# Mutational analysis of a nanobody designed against a DUF4168 protein

The starting design was a 113-residue nanobody (VHH) directed at a DUF4168 domain-containing protein from Chlamydiia, possibly represented here by a single domain.

Target sequence: MSDVGGVGGSQPEYSPEEIRGYKKDYEKGFDLFQRAFHAYNQPKVEEHKKEQLKKVMHEALNIMNETASIALKKDKLADEERLSNDYAAFVQNPTEENQKKVQSDLESLK

Starting nanobody: QVQLQESGGGLVQPGGSLRLSCAASGTTFRYHLVGWYRQAPGKERELVASISRLGSIEYAESVEGRFTISRDNVKNTLYLQMNSLKPEDTAMYYCRDARTQSWGQGTQVTVSS

Predicted complex (target, then binder):
């Protein structure tokens, strides 16, 4: 990481306020992903819209992944990794089984 | 190389206003949790206001309602609008980028008759 111009930083790297900010961003990312996933899986969604929703889900998951180590308890990090893997599988092959796996992962992270 | 440069501090009478700016180079504020901290002589550095990547804002209780944090992603600049300034707001104000663990050099705000 880059160095500092002033003094103030010590262990731990983040203030309590910063940790709260990362937790809020994780929660917003989770909500965004969940809403986009629901919309993606509605009947008769145009392919054009599905592609837009995939971009939304990718961005939301990226935010969640970037903040998870700060936002989540250690025992939840495996659940977060599983969501990421199951989402990748769902995007490659959007079967009902793969959809249910993603939904189950989302429920476990609530 | 990350560099954060604060400006806009100065001497102001109680009840007055100031607007602080922090220009960033070598990084982009758009995707980062960034904020303003202050330190008065003999005191610990404390949060004034922060804004997250997704726009979540937190204020210190002592400044809520009087100060407004904002970010201009085009100019890559963080702002702090300070209204209804009090002598207790006198401090060195620092820009912080939590993602890069970076601090600016600070800008002095002095509120005095």
């Amino acid at each position: 990481m880059s160095d500092v111009g002033g003094v103030g930083g010590s262990q731990p790297e983040y203030s309590p306020e910063e940790i709260r900010g990362y937790k809020k961003d994780y929660e917003k990312g989770f909500d965004l992903f969940q809403r986009a996933f629901h919309a993606y899986n509605q009947p008769k969604v145009e392919e054009h819209k599905k592609e837009q929703l995939k971009k939304v889900m990718h961005e939301a998951l990226n935010i969640m992944n970037e903040t998870a180590s700060i936002a989540l308890k250690k025992d939840k990090l495996a659940d977060e990794e599983r969501l990421s893997n199951d989402y990748a599988a769902f995007v490659q092959n959007p079967t009902e089984e793969n959809q249910k796996k993603v939904q189950s992962d989302l429920e476990s992270l609530k | 190389q990350v560099q954060l440069q604060e400006s806009g501090g100065g001497l102001v009478q109680p009840g007055g206003s100031l607007r602080l700016s922090c220009a960033a180079s070598g990084t982009t504020f758009r995707y980062h949790l960034v904020g303003w901290y202050r330190q008065a002589p003999g005191k610990e550095r404390e949060l004034v206001a922060s804004i997250s990547r997704l726009g979540s804002i937190e204020y210190a209780e002592s400044v809520e309602g009087r100060f407004t944090i904002s970010r201009d992603n085009v100019k890559n600049t963080l702002y702090l609008q300070m209204n209804s300034l009090k002598p207790e707001d006198t401090a060195m104000y620092y820009c912080r980028d939590a993602r890069t663990q970076s601090w600016g050099q600070g800008t002095q705000v002095t509120v005095s008759s």

All structures and binding effects were computational predictions, with no experimental measurements. Residues are numbered sequentially along each chain, without an antibody numbering scheme.

The nanobody lay along a highly charged target helix spanning Glu17 to Gly29. Leu33 of CDR1 covered target Glu18, Gly21 and Tyr22. CDR2 gathered around target Asp25 and reached Ile63 and Glu66 on another helical stretch, while CDR3 met target Glu18 and the loop preceding it. Each design was made from, and compared with, the current lead, initially this nanobody.

## Design 1: R53N+I57Q+E58Q

Predicted binding strength for R53N+I57Q+E58Q was far lower than for the current lead, and no reliable pose emerged. Arg53 and Glu58 had formed salt bridges with target Glu66 and Arg20, respectively, whereas Ile57 had no stable contact. Neutral amides could not replace those charge pairs, although the individual effects were not separated.

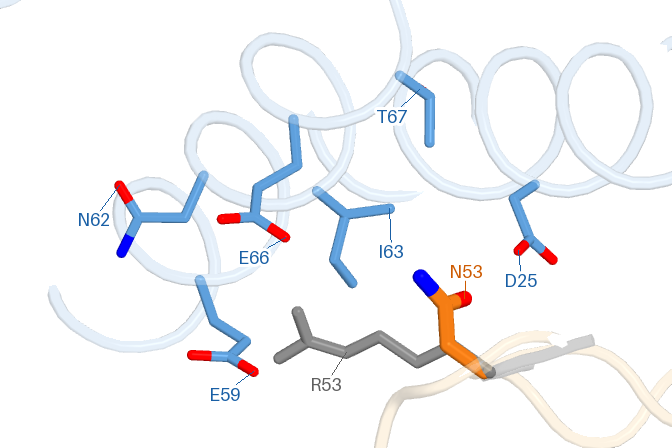
R53N near target Asp25, Ile63 and Glu66, with the old side chain gray, the new one orange and target residues blue. Each close-up shows one of several predicted models, with close polar atoms joined by dashes; the text follows the consensus of the predictions, so the two can differ.

## Design 2: G55Y+R99M

Introducing G55Y+R99M was predicted to lower binding sharply. Gly55 had only grazed target Lys28, and Arg99 had lain at the fringe of target Tyr22 and Glu66. These marginal contacts did not explain the loss of a defined pose, but CDR2 may have needed glycine's backbone freedom.

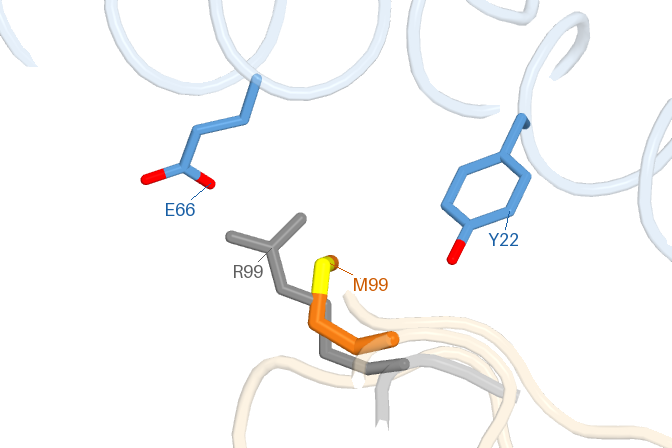
R99M with target Tyr22 and Glu66.

## Design 3: S52A+T100I

The S52A+T100I variant showed much poorer modelled binding and could not be placed with confidence. Alanine lacked the hydroxyl through which Ser52 had hydrogen-bonded to target Asp25. Since Thr100 had no persistent contact, the serine was the likelier, though unproven, source of the decline.

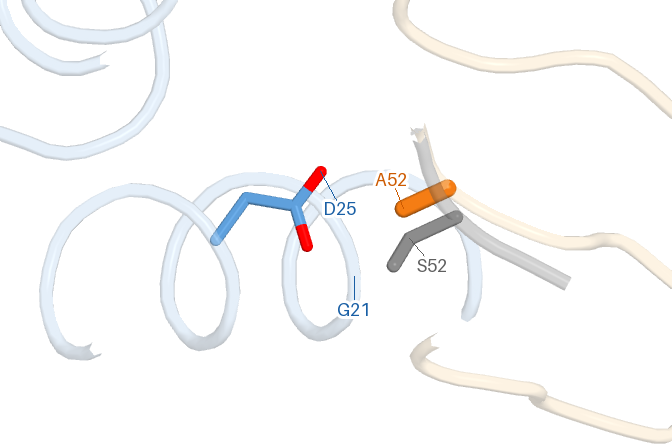
S52A with target Gly21 and Asp25.

## Design 4: S56N+Q101P

With S56N+Q101P, the computed verdict was severe impairment, and the pose became uncertain. Ser56 had rested against target Lys24 and hydrogen-bonded to Lys28, while Gln101 had bonded to the backbone of target Glu13. Proline cannot donate a hydrogen bond and may have distorted CDR3, but either mutation could have been responsible.

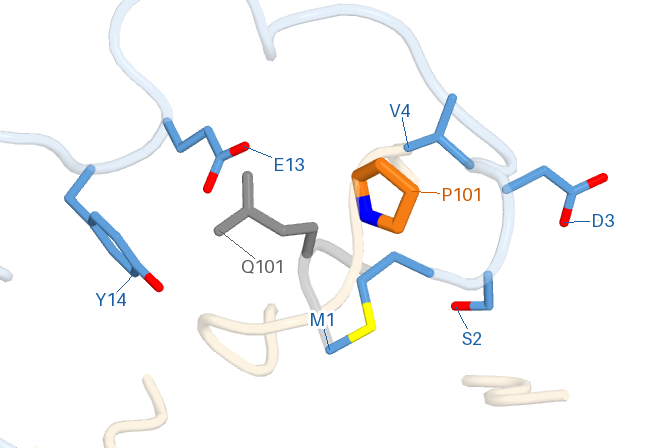
Q101P with target Val4, Glu13 and Tyr14, the variant superimposed on the earlier design's pose.

## Design 5: Y31L+L33H+R53W

Predicted binding strength for Y31L+L33H+R53W was higher than for the current lead, which it replaced. His33 preserved the leucine's packing and added a hydrogen bond to target Glu17. Trp53 kept the backbone bond to target Asp25 and exchanged the Glu66 salt bridge for broader packing across Ile63, Glu66 and Thr67, a surface plausibly suited to a flat ring. Position 31 made no lasting contact before or after.

The pose shifted, so that binder Ser50 also bonded to target Glu17, binder Glu58 came close to that same negative charge, and binder Tyr37 lost its bond to target Glu18. No single mutation could be credited.

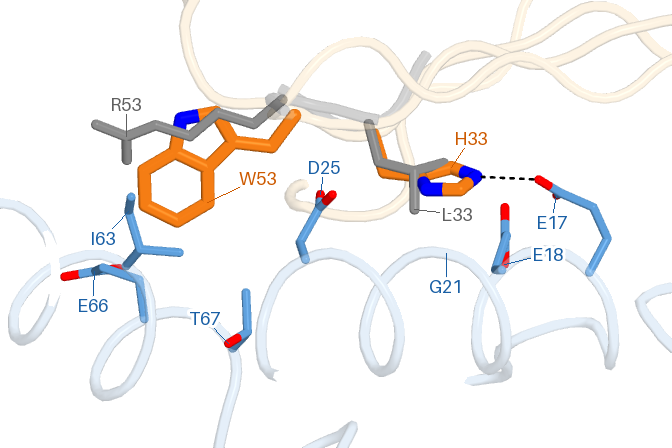
R53W and L33H with target Glu17, Glu18, Asp25, Ile63, Glu66 and Thr67.

## Design 6: R30K+R96K

Introducing R30K+R96K raised predicted binding, and both mutations were carried forward. Lys96 retained the salt bridge to target Glu18 but gave up the arginine's bond to the Glu13 backbone, and neither residue at position 30 engaged the target steadily. Binder Tyr37, Ala98 and Gln101 also lost contacts with the target loop, leaving the gain unexplained.

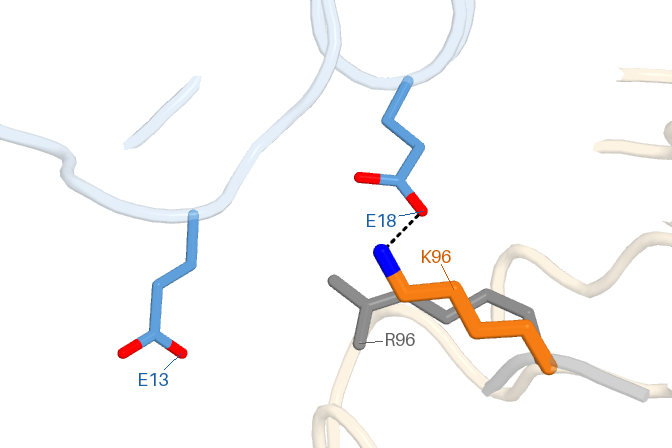
R96K with target Glu13 and Glu18.

## Design 7: L54I

The L54I variant showed far poorer computed binding and no dependable pose. Leu54 had packed against target Asp25, Lys28 and Ile63 while bonding to Asp25 through its backbone. Isoleucine is equally hydrophobic but branches nearer the main chain, suggesting that side-chain shape mattered here.

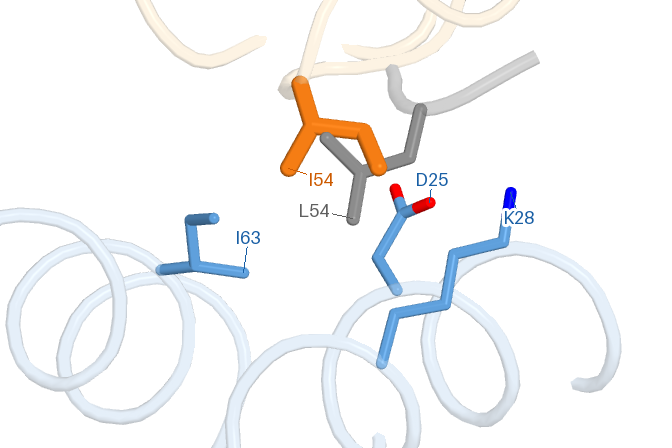
L54I with target Asp25, Lys28 and Ile63.

## Design 8: T28I

For T28I, the predicted verdict was improvement, and this design became the current lead. Neither threonine nor isoleucine at this CDR1 position made steady contact with the target, so any benefit was presumably indirect, perhaps through loop conformation.

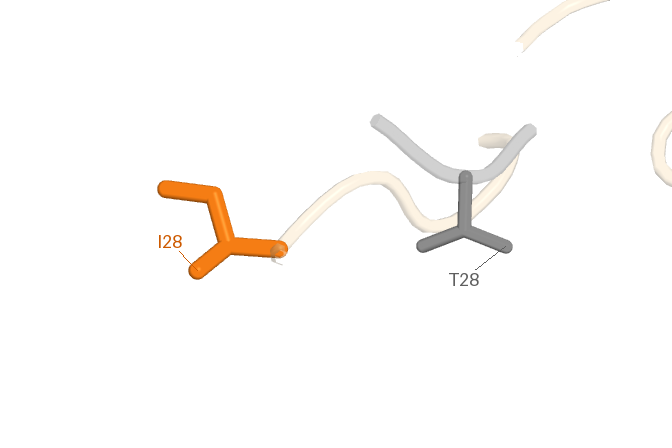
T28I, with the old binder superimposed on the new pose and no target residue near enough to draw.

## Design 9: H33N

Modelled binding strength for H33N fell far below that of the current lead, and no convincing pose remained. His33 had hydrogen-bonded to target Glu17 and packed against Glu17, Glu18 and Tyr22. Asparagine can also donate hydrogen bonds, but it probably filled this space less well than histidine or the original leucine.

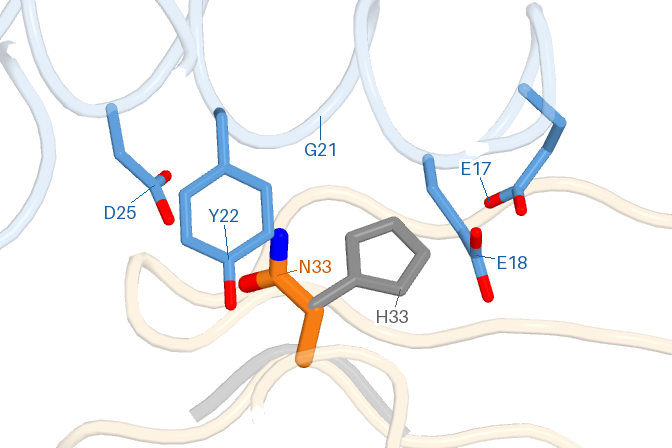
H33N with target Glu17, Glu18 and Tyr22, the variant superimposed on the earlier design's pose.

## Design 10: S56L

Introducing S56L was predicted to lower binding substantially. Leucine traded the serine's hydrogen bond to target Lys28 for packing against Lys24, and binder Ser52 no longer packed against target Gly21. The larger side chain may have unsettled the close fit of CDR2 on the helix.

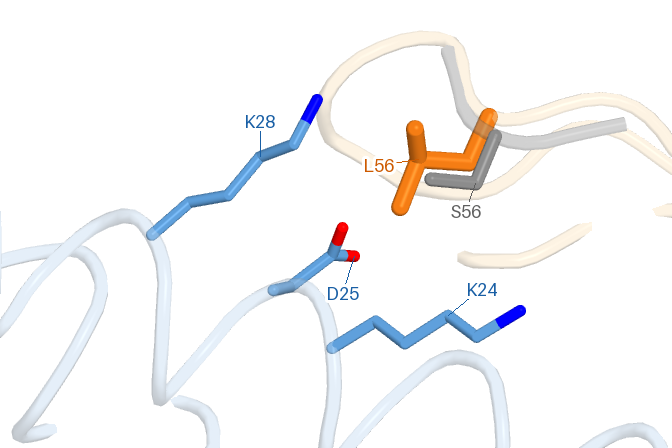
S56L with target Lys24, Asp25 and Lys28.

## Design 11: R99K

The R99K variant showed essentially unchanged predicted binding and was not adopted. Arg99 had by then formed a salt bridge with target Glu66, whereas lysine merely brushed Tyr14, Tyr22 and Glu66. Binder His33 also lost its packing on target Glu17. The salt bridge thus seemed dispensable, at least when the positive charge remained.

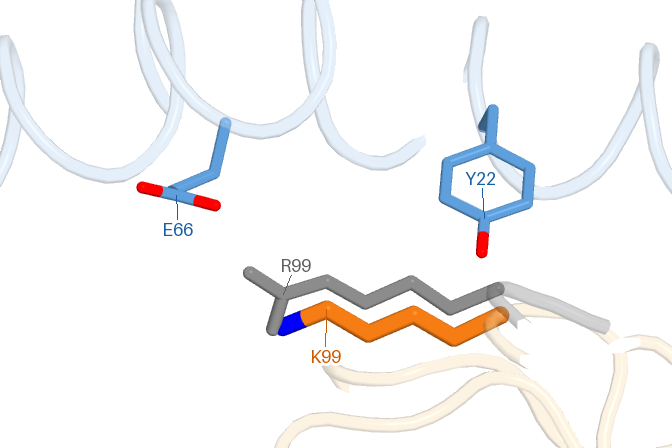
R99K with target Tyr22 and Glu66.

## Design 12: S52K+E58D

With S52K+E58D, the computed verdict was marked impairment, with no credible pose. Ser52 had sat against target Gly21 and bonded to Asp25, in a space probably too tight for lysine despite its complementary charge. Aspartate shortened the side chain that had reached target Arg20, which may also have contributed.

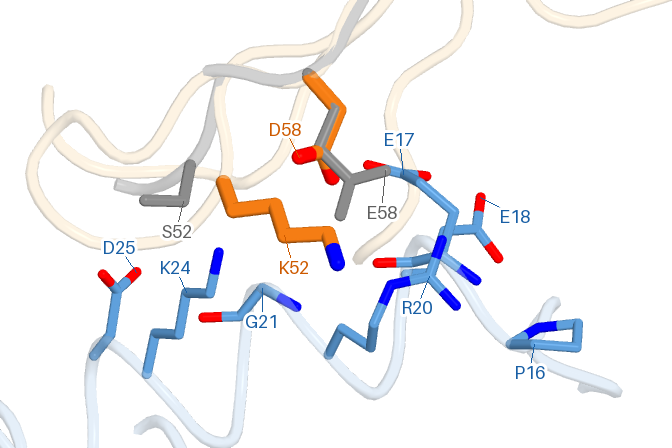
S52K and E58D with target Glu17, Arg20, Gly21 and Asp25, the variant superimposed on the earlier design's pose.

## Design 13: S52Y+S56Y

Predicted binding strength for S52Y+S56Y was much lower than for the current lead, and the pose was unresolved. The serines had hydrogen-bonded to target Asp25 and Lys28, respectively. Tyrosine carries its hydroxyl beyond a bulky ring, and the two together likely crowded the helix surface.

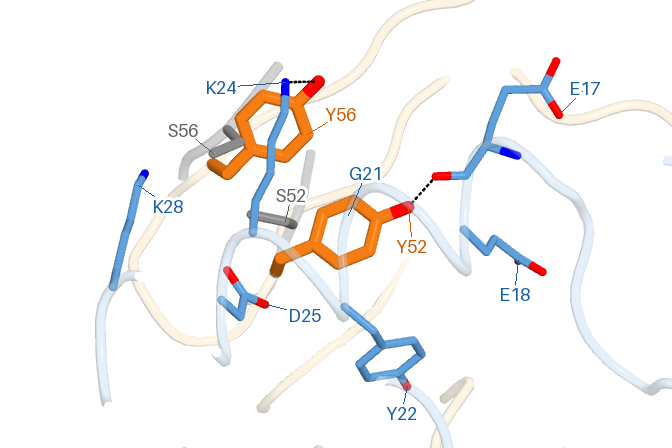
S52Y and S56Y with target Gly21, Lys24, Asp25 and Lys28.

## Design 14: H32T+S56P

Introducing H32T+S56P raised predicted binding and gave a new current lead. His32 had packed against target Glu66, whereas Thr32 both packed against and hydrogen-bonded to Tyr22. Pro56 replaced the hydrogen bond to target Lys28 with packing on Lys24 and Lys28. Binder Ser52 gained a bond to the target Gly21 backbone, and binder Trp53 and Ala98 gained packing on target Asp25 and Tyr22, respectively.

Like leucine, proline gave up the Lys28 bond, but its compact ring may have steadied CDR2 without crowding it. Its contribution was not separated from that of Thr32.

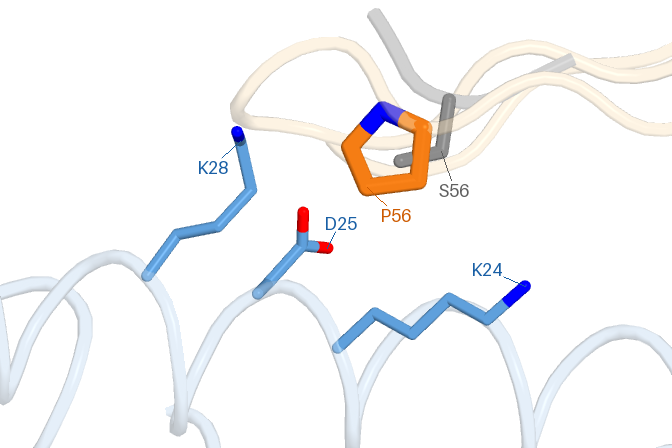
S56P with target Lys24, Asp25 and Lys28.

## Design 15: G55N

The G55N variant showed considerably poorer modelled binding. Both residues only skimmed target Asp25, yet contacts changed elsewhere. Binder Thr32 lost its hold on target Tyr22, and His33 switched its hydrogen bond from target Glu17 to Asp25 as binder Tyr37 took up Glu17. Together with design 2, this suggested a structural role for the glycine.

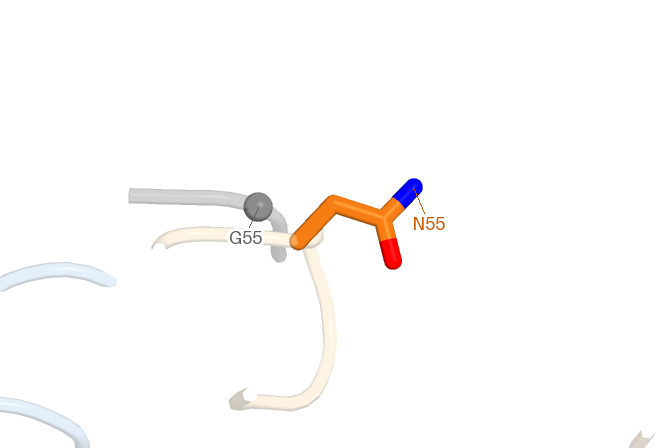
G55N, with no target residue near enough to draw.

## Design 16: L54M+K96R

For L54M+K96R, the predicted verdict was strong impairment. Met54 kept the leucine's contacts, and Arg96 regained its bond to the target Glu13 backbone while still pairing with Glu18. Binder His33 and Tyr37 gained contacts too, but Thr32 parted from target Tyr22 and Ser52 lost its bond to the Gly21 backbone. These losses at the center of the site may have outweighed the gains.

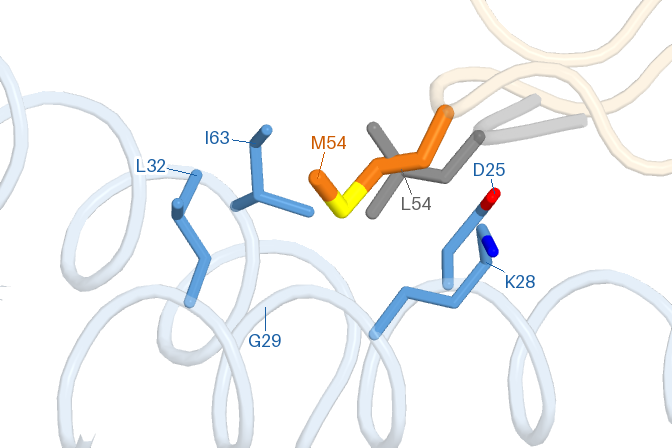
L54M with target Asp25, Lys28 and Ile63.

## Design 17: W53M+R99W+Q101H

Computed binding strength for W53M+R99W+Q101H was far below that of the current lead. Met53 kept the backbone bond to target Asp25 but packed only against Ile63, and binder Ser52 lost its own Asp25 bond. Trp99 exchanged the salt bridge to target Glu66 for contacts with Tyr22 and Ile70. His101 dropped a bond to target Glu18 and engaged Pro12 and Tyr14. The new CDR3 contacts apparently failed to offset the losses, though no mutation was tested alone.

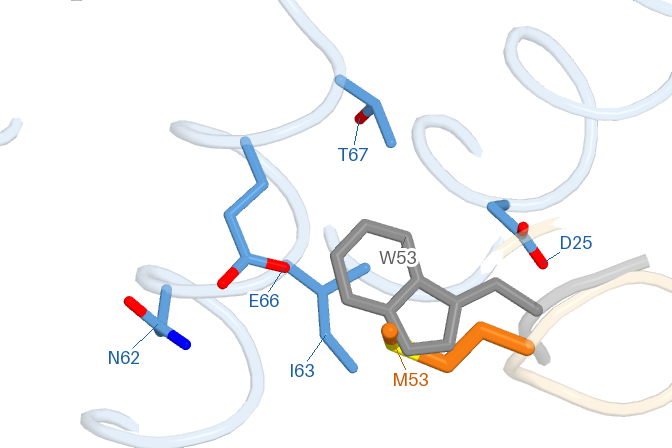
W53M with target Asp25, Ile63, Glu66 and Thr67.

## Final design and preferences of the target

Design 14 was the best overall, with a confidently modelled interface and far better predicted binding than the start. It carried T28I+R30K+Y31L+H32T+L33H+R53W+S56P+R96K.

Final nanobody: QVQLQESGGGLVQPGGSLRLSCAASGTIFKLTHVGWYRQAPGKERELVASISWLGPIEYAESVEGRFTISRDNVKNTLYLQMNSLKPEDTAMYYCKDARTQSWGQGTQVTVSS

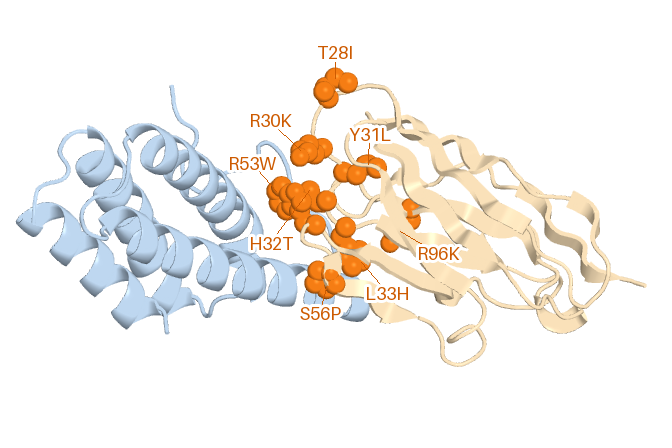
The final complex, with the target pale blue, the binder pale orange and side chains that differ from the start as orange spheres.

The predictions favored a closely fitted CDR2 around target Asp25. This comprised a small hydroxyl at binder position 52, a broad aromatic ring at 53 over target Ile63, Glu66 and Thr67, leucine at 54, glycine at 55 and compact proline at 56 against target Lys24 and Lys28. In CDR1, they favored threonine at 32 for target Tyr22 and histidine at 33, which combined packing with a bond to target Glu17. Binder Glu58 and Lys96 complemented target Arg20 and Glu18, while position 99 accepted arginine or lysine. Several of these preferences rested on mutations made together.

The predictions argued against replacing Ser52 or Gly55, isoleucine at 54, asparagine at 33 and bulky side chains at 56. Extra contacts with the target's Pro12 to Ser15 loop did not rescue designs that loosened their hold on Gly21, Tyr22 or Asp25.